Side-chain chemistry of a minibinder against a peptidyl-prolyl cis-trans isomerase

The starting design was a helical minibinder of 63 residues, seated against a loop-rich surface of its target, a peptidyl-prolyl cis-trans isomerase. All structures and binding outcomes described here were computed, and none was measured in an assay.

Target sequence: MQAALQCLLCYPCIFQPLLEQNMSLIIEDVQEGTGKIAEKGKDITVHYTGYLTDGTKFDSSLDRRQPLTITLGVGQVIRGWDEGFGGMKEGGKRKLTIPPEMGYGSRAVGGVIPANSTLIFEVELLRVHD

Starting binder sequence: QLSKKKLYELAKKFSKNNRKAFESMLDEIEDEDPSDEELREAAREMMRYFPGSRKEIKKFLEQ

Structure prediction before any mutation:
């Protein structure tokens, strides 16, 4: 069938698709928690560290030794967080890979975050408040 | 009363990258004397993108 795959597409290109871009939120459970469940509308306290795909750390609550408390699911944080913490239990840890459209979008942030950046957050859910 | 000058001073309390980010956002406002609401929108955007700044920004806005 198939020999028609031309030399410009045949041998050197046979196995190399384009580099895949992350087009959706990827949630990886690193450690499942045992406590209360993070749900929309609840205040949660977390630690986080944010990286670019090249490994550059751009923000971390751990470096400040100051956990972050936010209300989940109400737009106080980027969409990747509002969706990425959902269903997480206290004591849990996740790795969130956030596409630009759920992160900072096309906005470059002053030499810190390039436009259209994919964000990687390592997060830990410390507490869910009632 | 908010002003760009006061928000640049607030940015000095942030960590290095958070300060750079907020100053960049403020620099994008061309008006030297933006409305109070424009400045509050910039602060809200900063909190959404860099939530570690939230505690200091909320404390500043509530005084």
């Amino acid at each position: 069938m198939q020999a028609a795959l031309q030399c410009l597409l045949c041998y050197p290109c046979i196995f190399q698709p384009l580099l895949e871009q992350n087009m959706s939120l990827i949630i990886e459970d690193v450690q499942e928690g045992t406590g209360k469940i993070a749900e929309k509308g609840k205040d949660i306290t977390v630690h986080y560290t944010g990286y670019l795909t090249d490994g550059t750390k751009f923000d971390s609550s751990l470096d400040r030794r100051q956990p972050l408390t936010i209300t989940l699911g109400v737009g106080q944080v980027i969409r990747g967080w509002d969706e990425g913490f959902g269903g997480m239990k206290e004591g849990g840890k996740r790795k969130l890979t956030i596409p630009p459209e759920m992160g900072y979008g096309s906005r470059a942030v002053g030499g810190v975050i390039p436009a259209n950046s994919t964000l990687i957050f390592e997060v830990e859910l410390l507490r869910v408040h009632d | 009363q908010l002003s760009k000058k006061k928000l640049y001073e607030l940015a000095k309390k942030f960590s290095k990258n958070n300060r750079k980010a907020f100053e960049s956002m403020l620099d994008e406002i061309e008006d030297e004397d933006p409305s109070d609401e424009e400045l509050r929108e910039a602060a809200r955007e900063m909190m959404r993108y860099f939530p570690g700044s939230r505690k200091e920004i909320k404390k500043f806005l509530e005084q």

From the binder's second helix, Asn17 and Ser24 hydrogen-bonded to the backbone of target Phe58 and Gly110, respectively. Binder Glu28 and Glu45 both formed salt bridges with target Arg107. Binder Arg48, Tyr49, Phe50 and Pro51 lay across a largely hydrophobic patch, with the proline against target Leu68, Val77 and Trp81. This sequence was the first working design, the baseline from which mutants were made and against which they were judged.

The first mutant combined asparagine 18 to methionine, methionine 25 to tyrosine and glutamate 28 to methionine. The predicted outcome was a large loss of binding. Binder Glu28 gave up the charge that had paired with target Arg107, but no reliable pose emerged, and the cause could not be traced to one mutation.

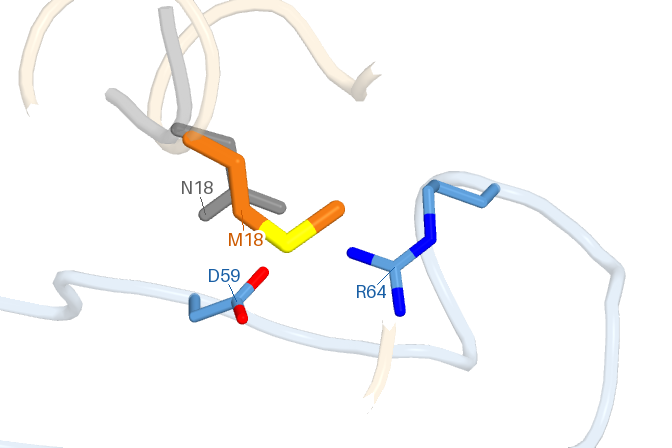
Asparagine 18 to methionine is shown near target Asp59 and Arg64, with the old side chain gray, the new one orange and target residues blue. These views use one predicted model apiece and draw its polar contacts as dashes; the text counts only contacts that most of the models share.

The sequence containing asparagine 17 to valine was predicted to bind more loosely. Valine still touched target Val112, but its side chain could not hydrogen-bond to the Phe58 backbone, which probably explained the loss.

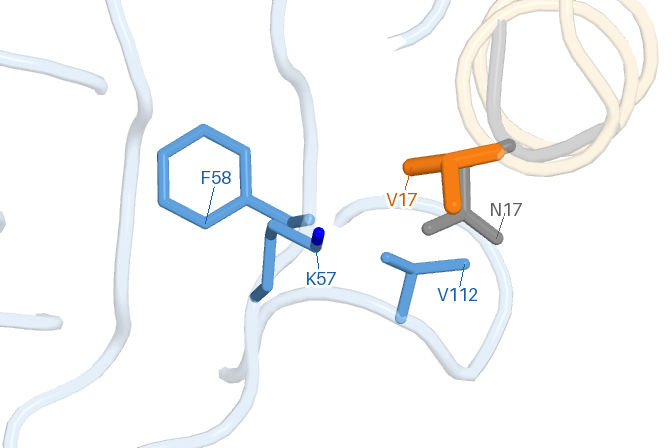
Asparagine 17 to valine is shown with target Lys57, Phe58 and Val112.

The binder with asparagine 17 to lysine fell far short of the working design in predicted binding. It could not be placed with confidence. A long, charged side chain was presumably a poor substitute for the short amide that had met the target backbone.

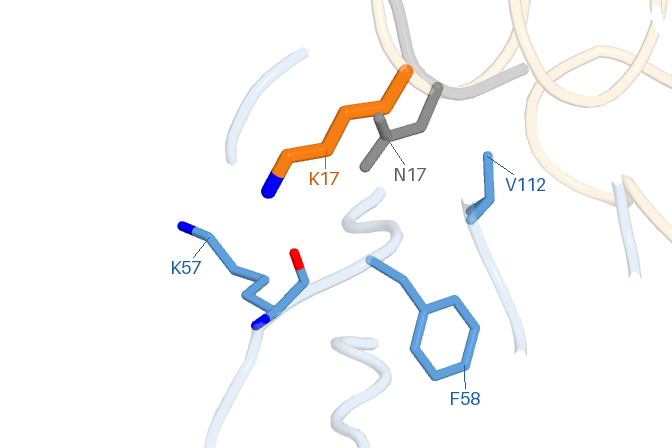
Asparagine 17 to lysine is overlaid on the earlier pose, beside target Lys57, Phe58 and Val112.

Asparagine 18 to histidine yielded a tighter predicted binder. The asparagine had only grazed target Asp59 and Arg64, whereas histidine hydrogen-bonded to Asp59 and rested against it. Binder Phe50 also gained contact with target Phe58. A ring offering both a hydrogen-bond donor and a packing surface seemed to suit the aspartate, and this mutant became the working design.

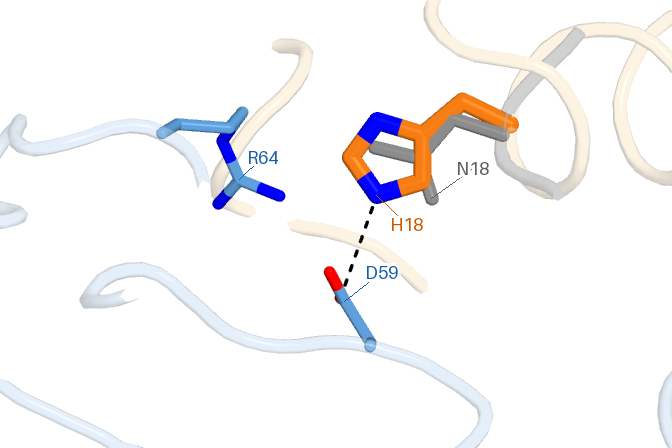
Asparagine 18 to histidine is shown with target Asp59 and Arg64.

Serine 15 to threonine, tyrosine 49 to phenylalanine and serine 53 to threonine together helped predicted binding. Binder Phe49 kept the backbone hydrogen bond and packing with target Tyr104, and now met Ile78 in place of Val109. Binder Thr15 brushed target Arg64, while Thr53 made no lasting contact. Removing the hydroxyl may have suited the hydrophobic patch, although no mutant isolated that change. All three were carried forward.

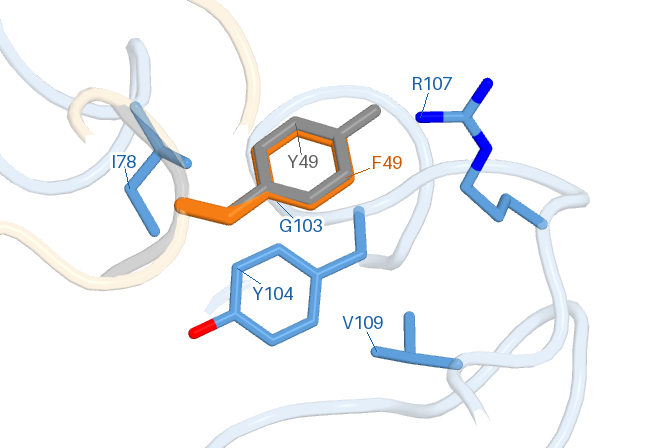
Tyrosine 49 to phenylalanine is shown with target Ile78, Tyr104 and Val109.

Relative to the working design, asparagine 17 to isoleucine with glutamate 28 to phenylalanine sharply lowered predicted affinity. There was no dependable pose to inspect. Losing the binder's Asn17 amide fitted the earlier results, but the phenylalanine's share remained unknown.

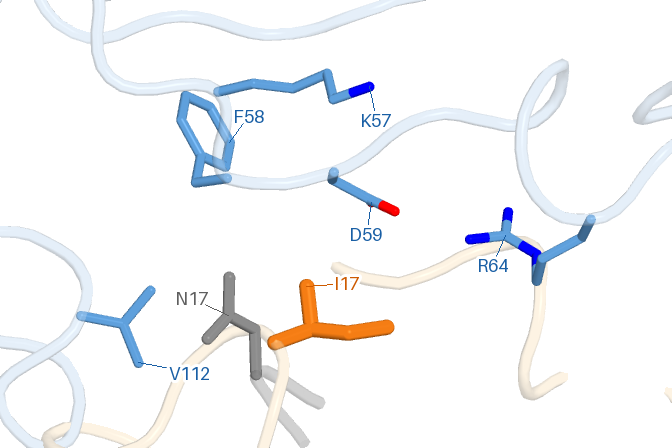
Asparagine 17 to isoleucine is overlaid on the earlier pose, near target Phe58, Asp59 and Val112.

The computed outcome of arginine 54 to glutamine was essentially no change. Glutamine kept the contact with target Gln76 and added a hydrogen bond to its backbone, while binder Thr15 settled against target Arg64. The extra contacts brought no evident benefit, and arginine stayed.

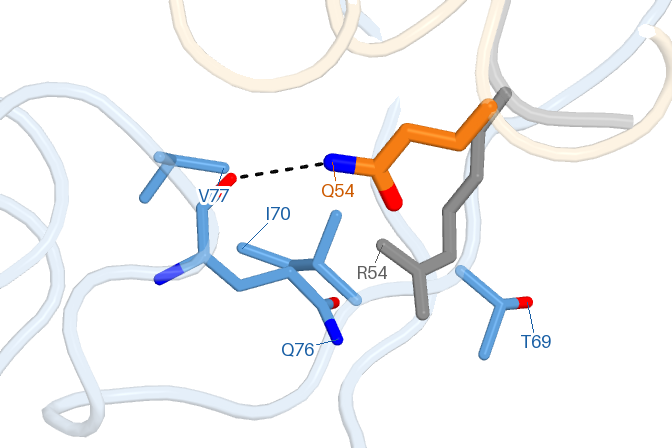
Arginine 54 to glutamine is shown with target Ile70, Gln76 and Val77.

The sequence containing asparagine 17 to valine, now made from the updated working design, again bound more loosely in the prediction. Valine leaned on target Phe58 without the hydrogen bond, and binder Ser24 lost its bond to target Gly110. New contact between binder Phe49 and target Arg107 apparently did not compensate.

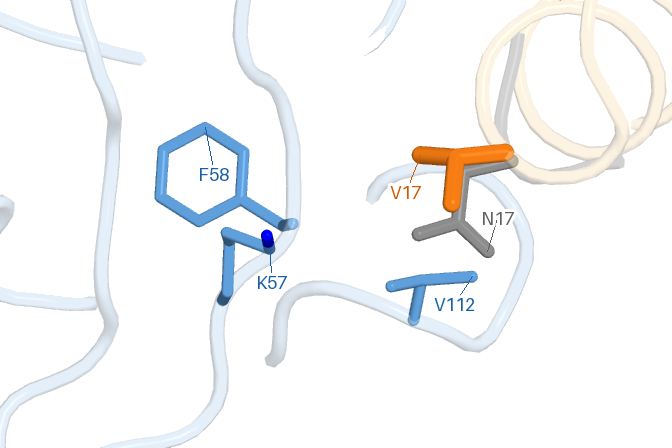
Asparagine 17 to valine is shown beside target Lys57, Phe58 and Val112.

The binder with arginine 48 to lysine, proline 51 to leucine and lysine 55 to tyrosine was predicted to underperform the working design by a wide margin. Binder Arg48 had lain against target Gln76 and Val77, and Pro51 against the hydrophobic patch, whereas Lys55 had scarcely reached target Gln66. Disturbing the first two was a plausible cause, but the mutant had no trustworthy pose to confirm it.

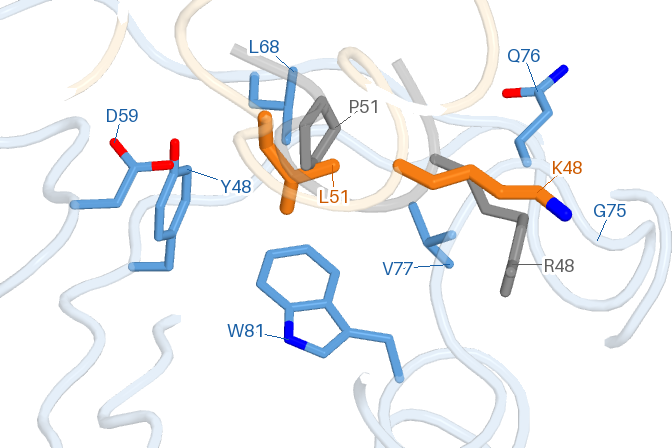
Proline 51 to leucine and arginine 48 to lysine are shown with target Leu68, Gln76, Val77 and Trp81.

Glycine 52 to tryptophan yielded a far looser predicted binder. The glycine had sat just within reach of target Tyr48, Arg64 and Leu68. The mutant found no convincing placement, perhaps because there was too little room for an indole ring.

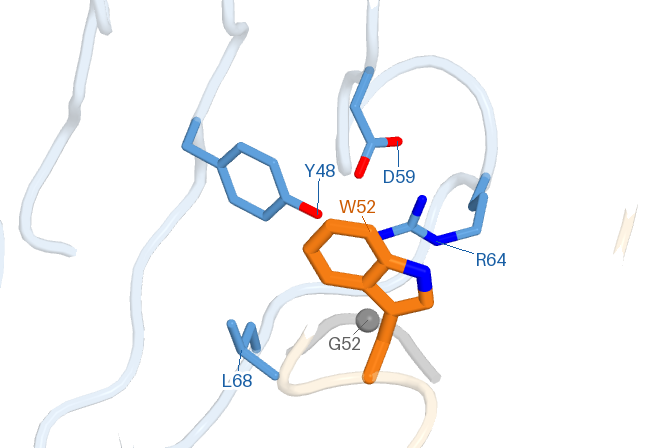
Glycine 52 to tryptophan is shown with target Tyr48, Asp59, Arg64 and Leu68.

Asparagine 17 to glutamate with serine 24 to glutamate severely hindered modelled binding. Binder Glu24 preserved the hydrogen bond to target Gly110, but Glu17 lost the one to target Phe58, and binder Lys20 shifted from target Val112 to Gly110. Binder Phe49 picked up target Arg107. Position 17 was the likelier source of trouble, although added negative charge at either site could have mattered.

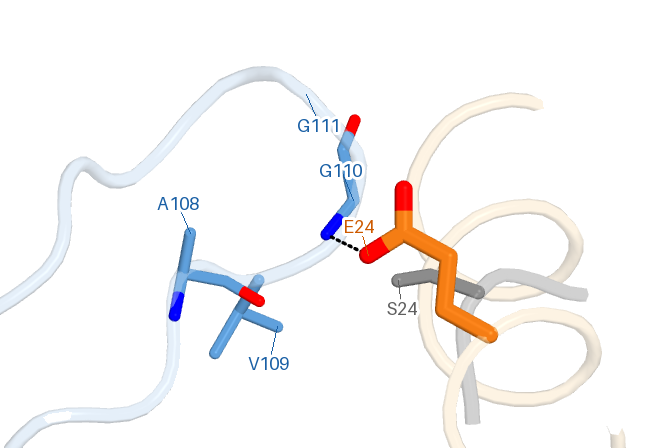
Serine 24 to glutamate is shown with target Val109, Gly110 and Gly111.

Against the working design, proline 51 to tryptophan greatly lowered predicted affinity. The compact proline had nestled against target Leu68, Val77 and Trp81, and the mutant could not be positioned reliably. Hydrophobic character alone seemed insufficient here, so small size or proline's constraint on the backbone probably counted too.

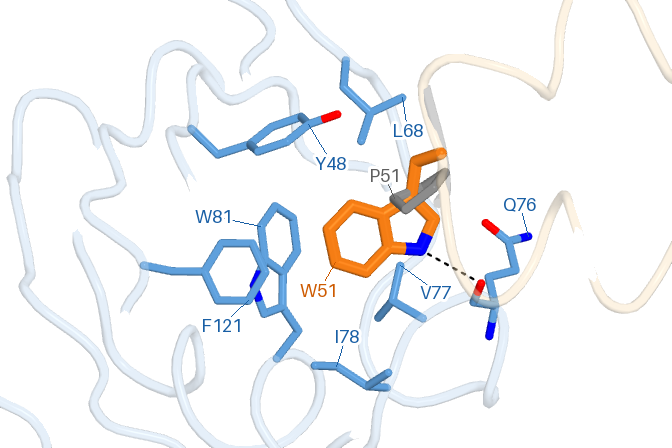
Proline 51 to tryptophan is shown with target Leu68, Val77, Ile78 and Trp81.

The outcome of phenylalanine 14 to methionine with glutamate 62 to alanine was little or no change in predicted binding. Neither binder position held a steady contact with the target before or after, and the mutations were not kept.

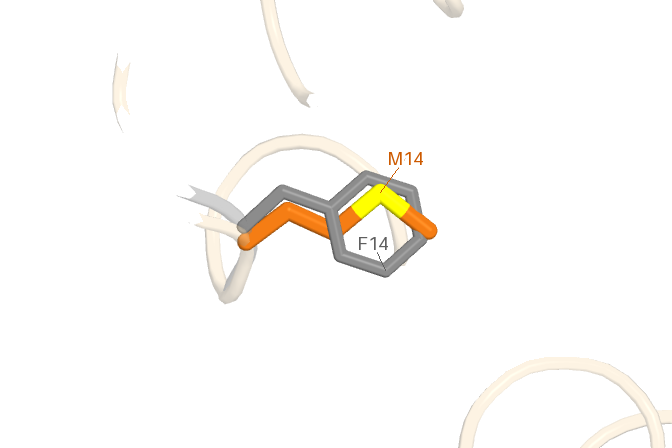
Phenylalanine 14 to methionine is shown with no target residue near enough to draw.

The sequence containing asparagine 17 to tryptophan, glutamate 45 to glutamine and glycine 52 to isoleucine was computed to bind far more loosely. The hydrogen bond to target Phe58 disappeared, as did the salt bridge from binder position 45 to target Arg107. Binder Ile52 reached target Ser61 and Arg64, but binder Lys20, Arg48 and Pro51 lost target Val112, Gln76 and Trp81, respectively. Such scattered losses suggested that added bulk had shifted the binder.

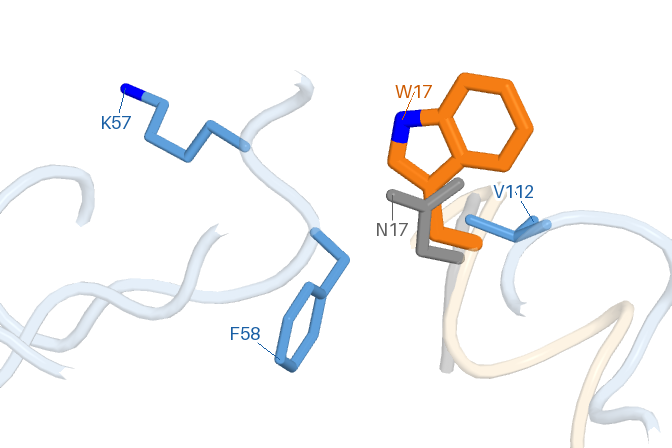
Asparagine 17 to tryptophan is shown with target Lys57, Phe58 and Val112.

The binder with lysine 20 to glutamine, serine 24 to isoleucine and phenylalanine 49 to glycine trailed far behind the working design in predicted binding. No credible pose was obtained. The replaced side chains had engaged target Val112, Gly110, Ile78 and Tyr104, so several supports were probably weakened at once.

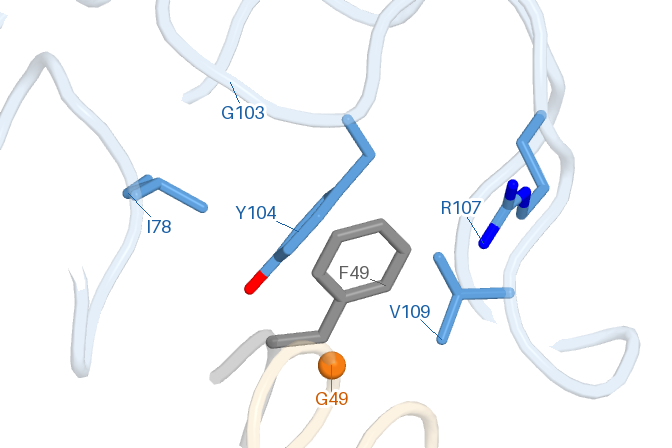
Phenylalanine 49 to glycine is shown with target Ile78, Tyr104 and Val109.

Glutamate 28 to leucine with glutamate 45 to glutamine yielded a tighter predicted binder. Both salt bridges to target Arg107 were gone: binder Leu28 now lay against that arginine, and Gln45 had no persistent target contact. Exposed salt bridges often contribute little, and arginine also offers a hydrocarbon stem for packing, which may explain the gain. Neither mutation was tested alone, and both entered the working design.

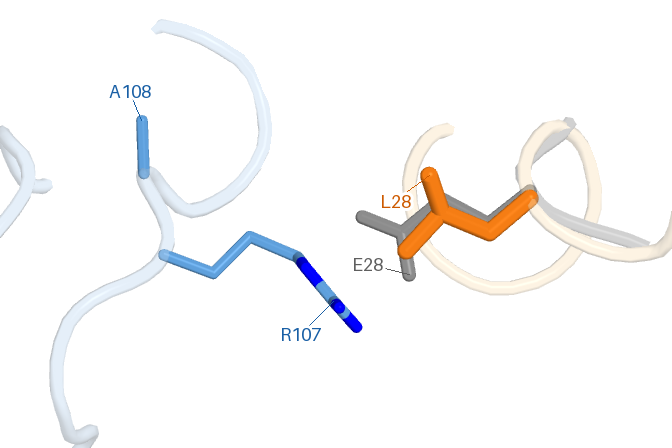
Glutamate 28 to leucine is shown with target Arg107 and Ala108.

From this new baseline, proline 51 to tryptophan again lowered predicted affinity steeply. The pose was once more uncertain, consistent with a poor fit for a large ring where proline had met target Leu68, Val77 and Trp81.

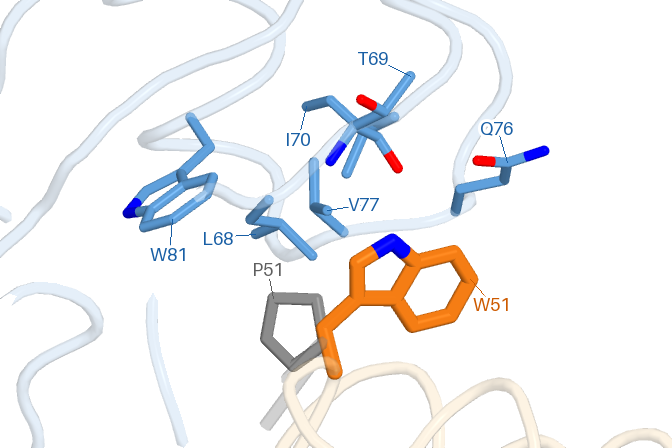
Proline 51 to tryptophan is overlaid on the earlier pose, near target Leu68, Val77 and Trp81.

The best design overall therefore carried Thr15, His18, Leu28, Gln45, Phe49 and Thr53. Its predicted binding was far better than that of the starting design, and its interface was modelled with confidence.

Final binder sequence: QLSKKKLYELAKKFTKNHRKAFESMLDLIEDEDPSDEELREAARQMMRFFPGTRKEIKKFLEQ

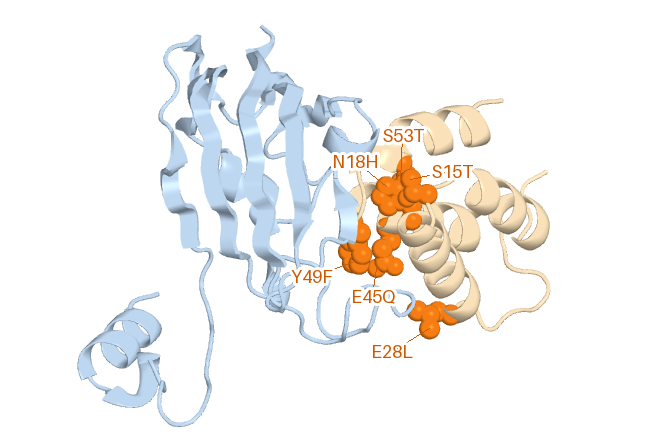
The whole final complex is shown with the target pale blue, the binder pale orange and the side chains that differ from the start as orange spheres.

Along the binder's second helix, the predictions favored well-placed hydrogen bonds: Asn17 to the backbone of target Phe58, His18 to target Asp59, and Ser24 to the backbone of target Gly110, although serine was never varied alone. On the hydrophobic patch they favored an aromatic residue at binder position 49, against target Ile78 and Tyr104, and a compact proline at 51, against target Leu68, Val77 and Trp81. Binder Arg48 and the unvaried Phe50 completed that stretch. Near target Arg107, the uncharged pair of Leu28 and Gln45 was preferred to two glutamates, while binder positions 14, 54 and 62 tolerated the changes tried. The predictions went against every mutant that replaced Asn17, enlarged Pro51 or Gly52, or stripped the ring from position 49.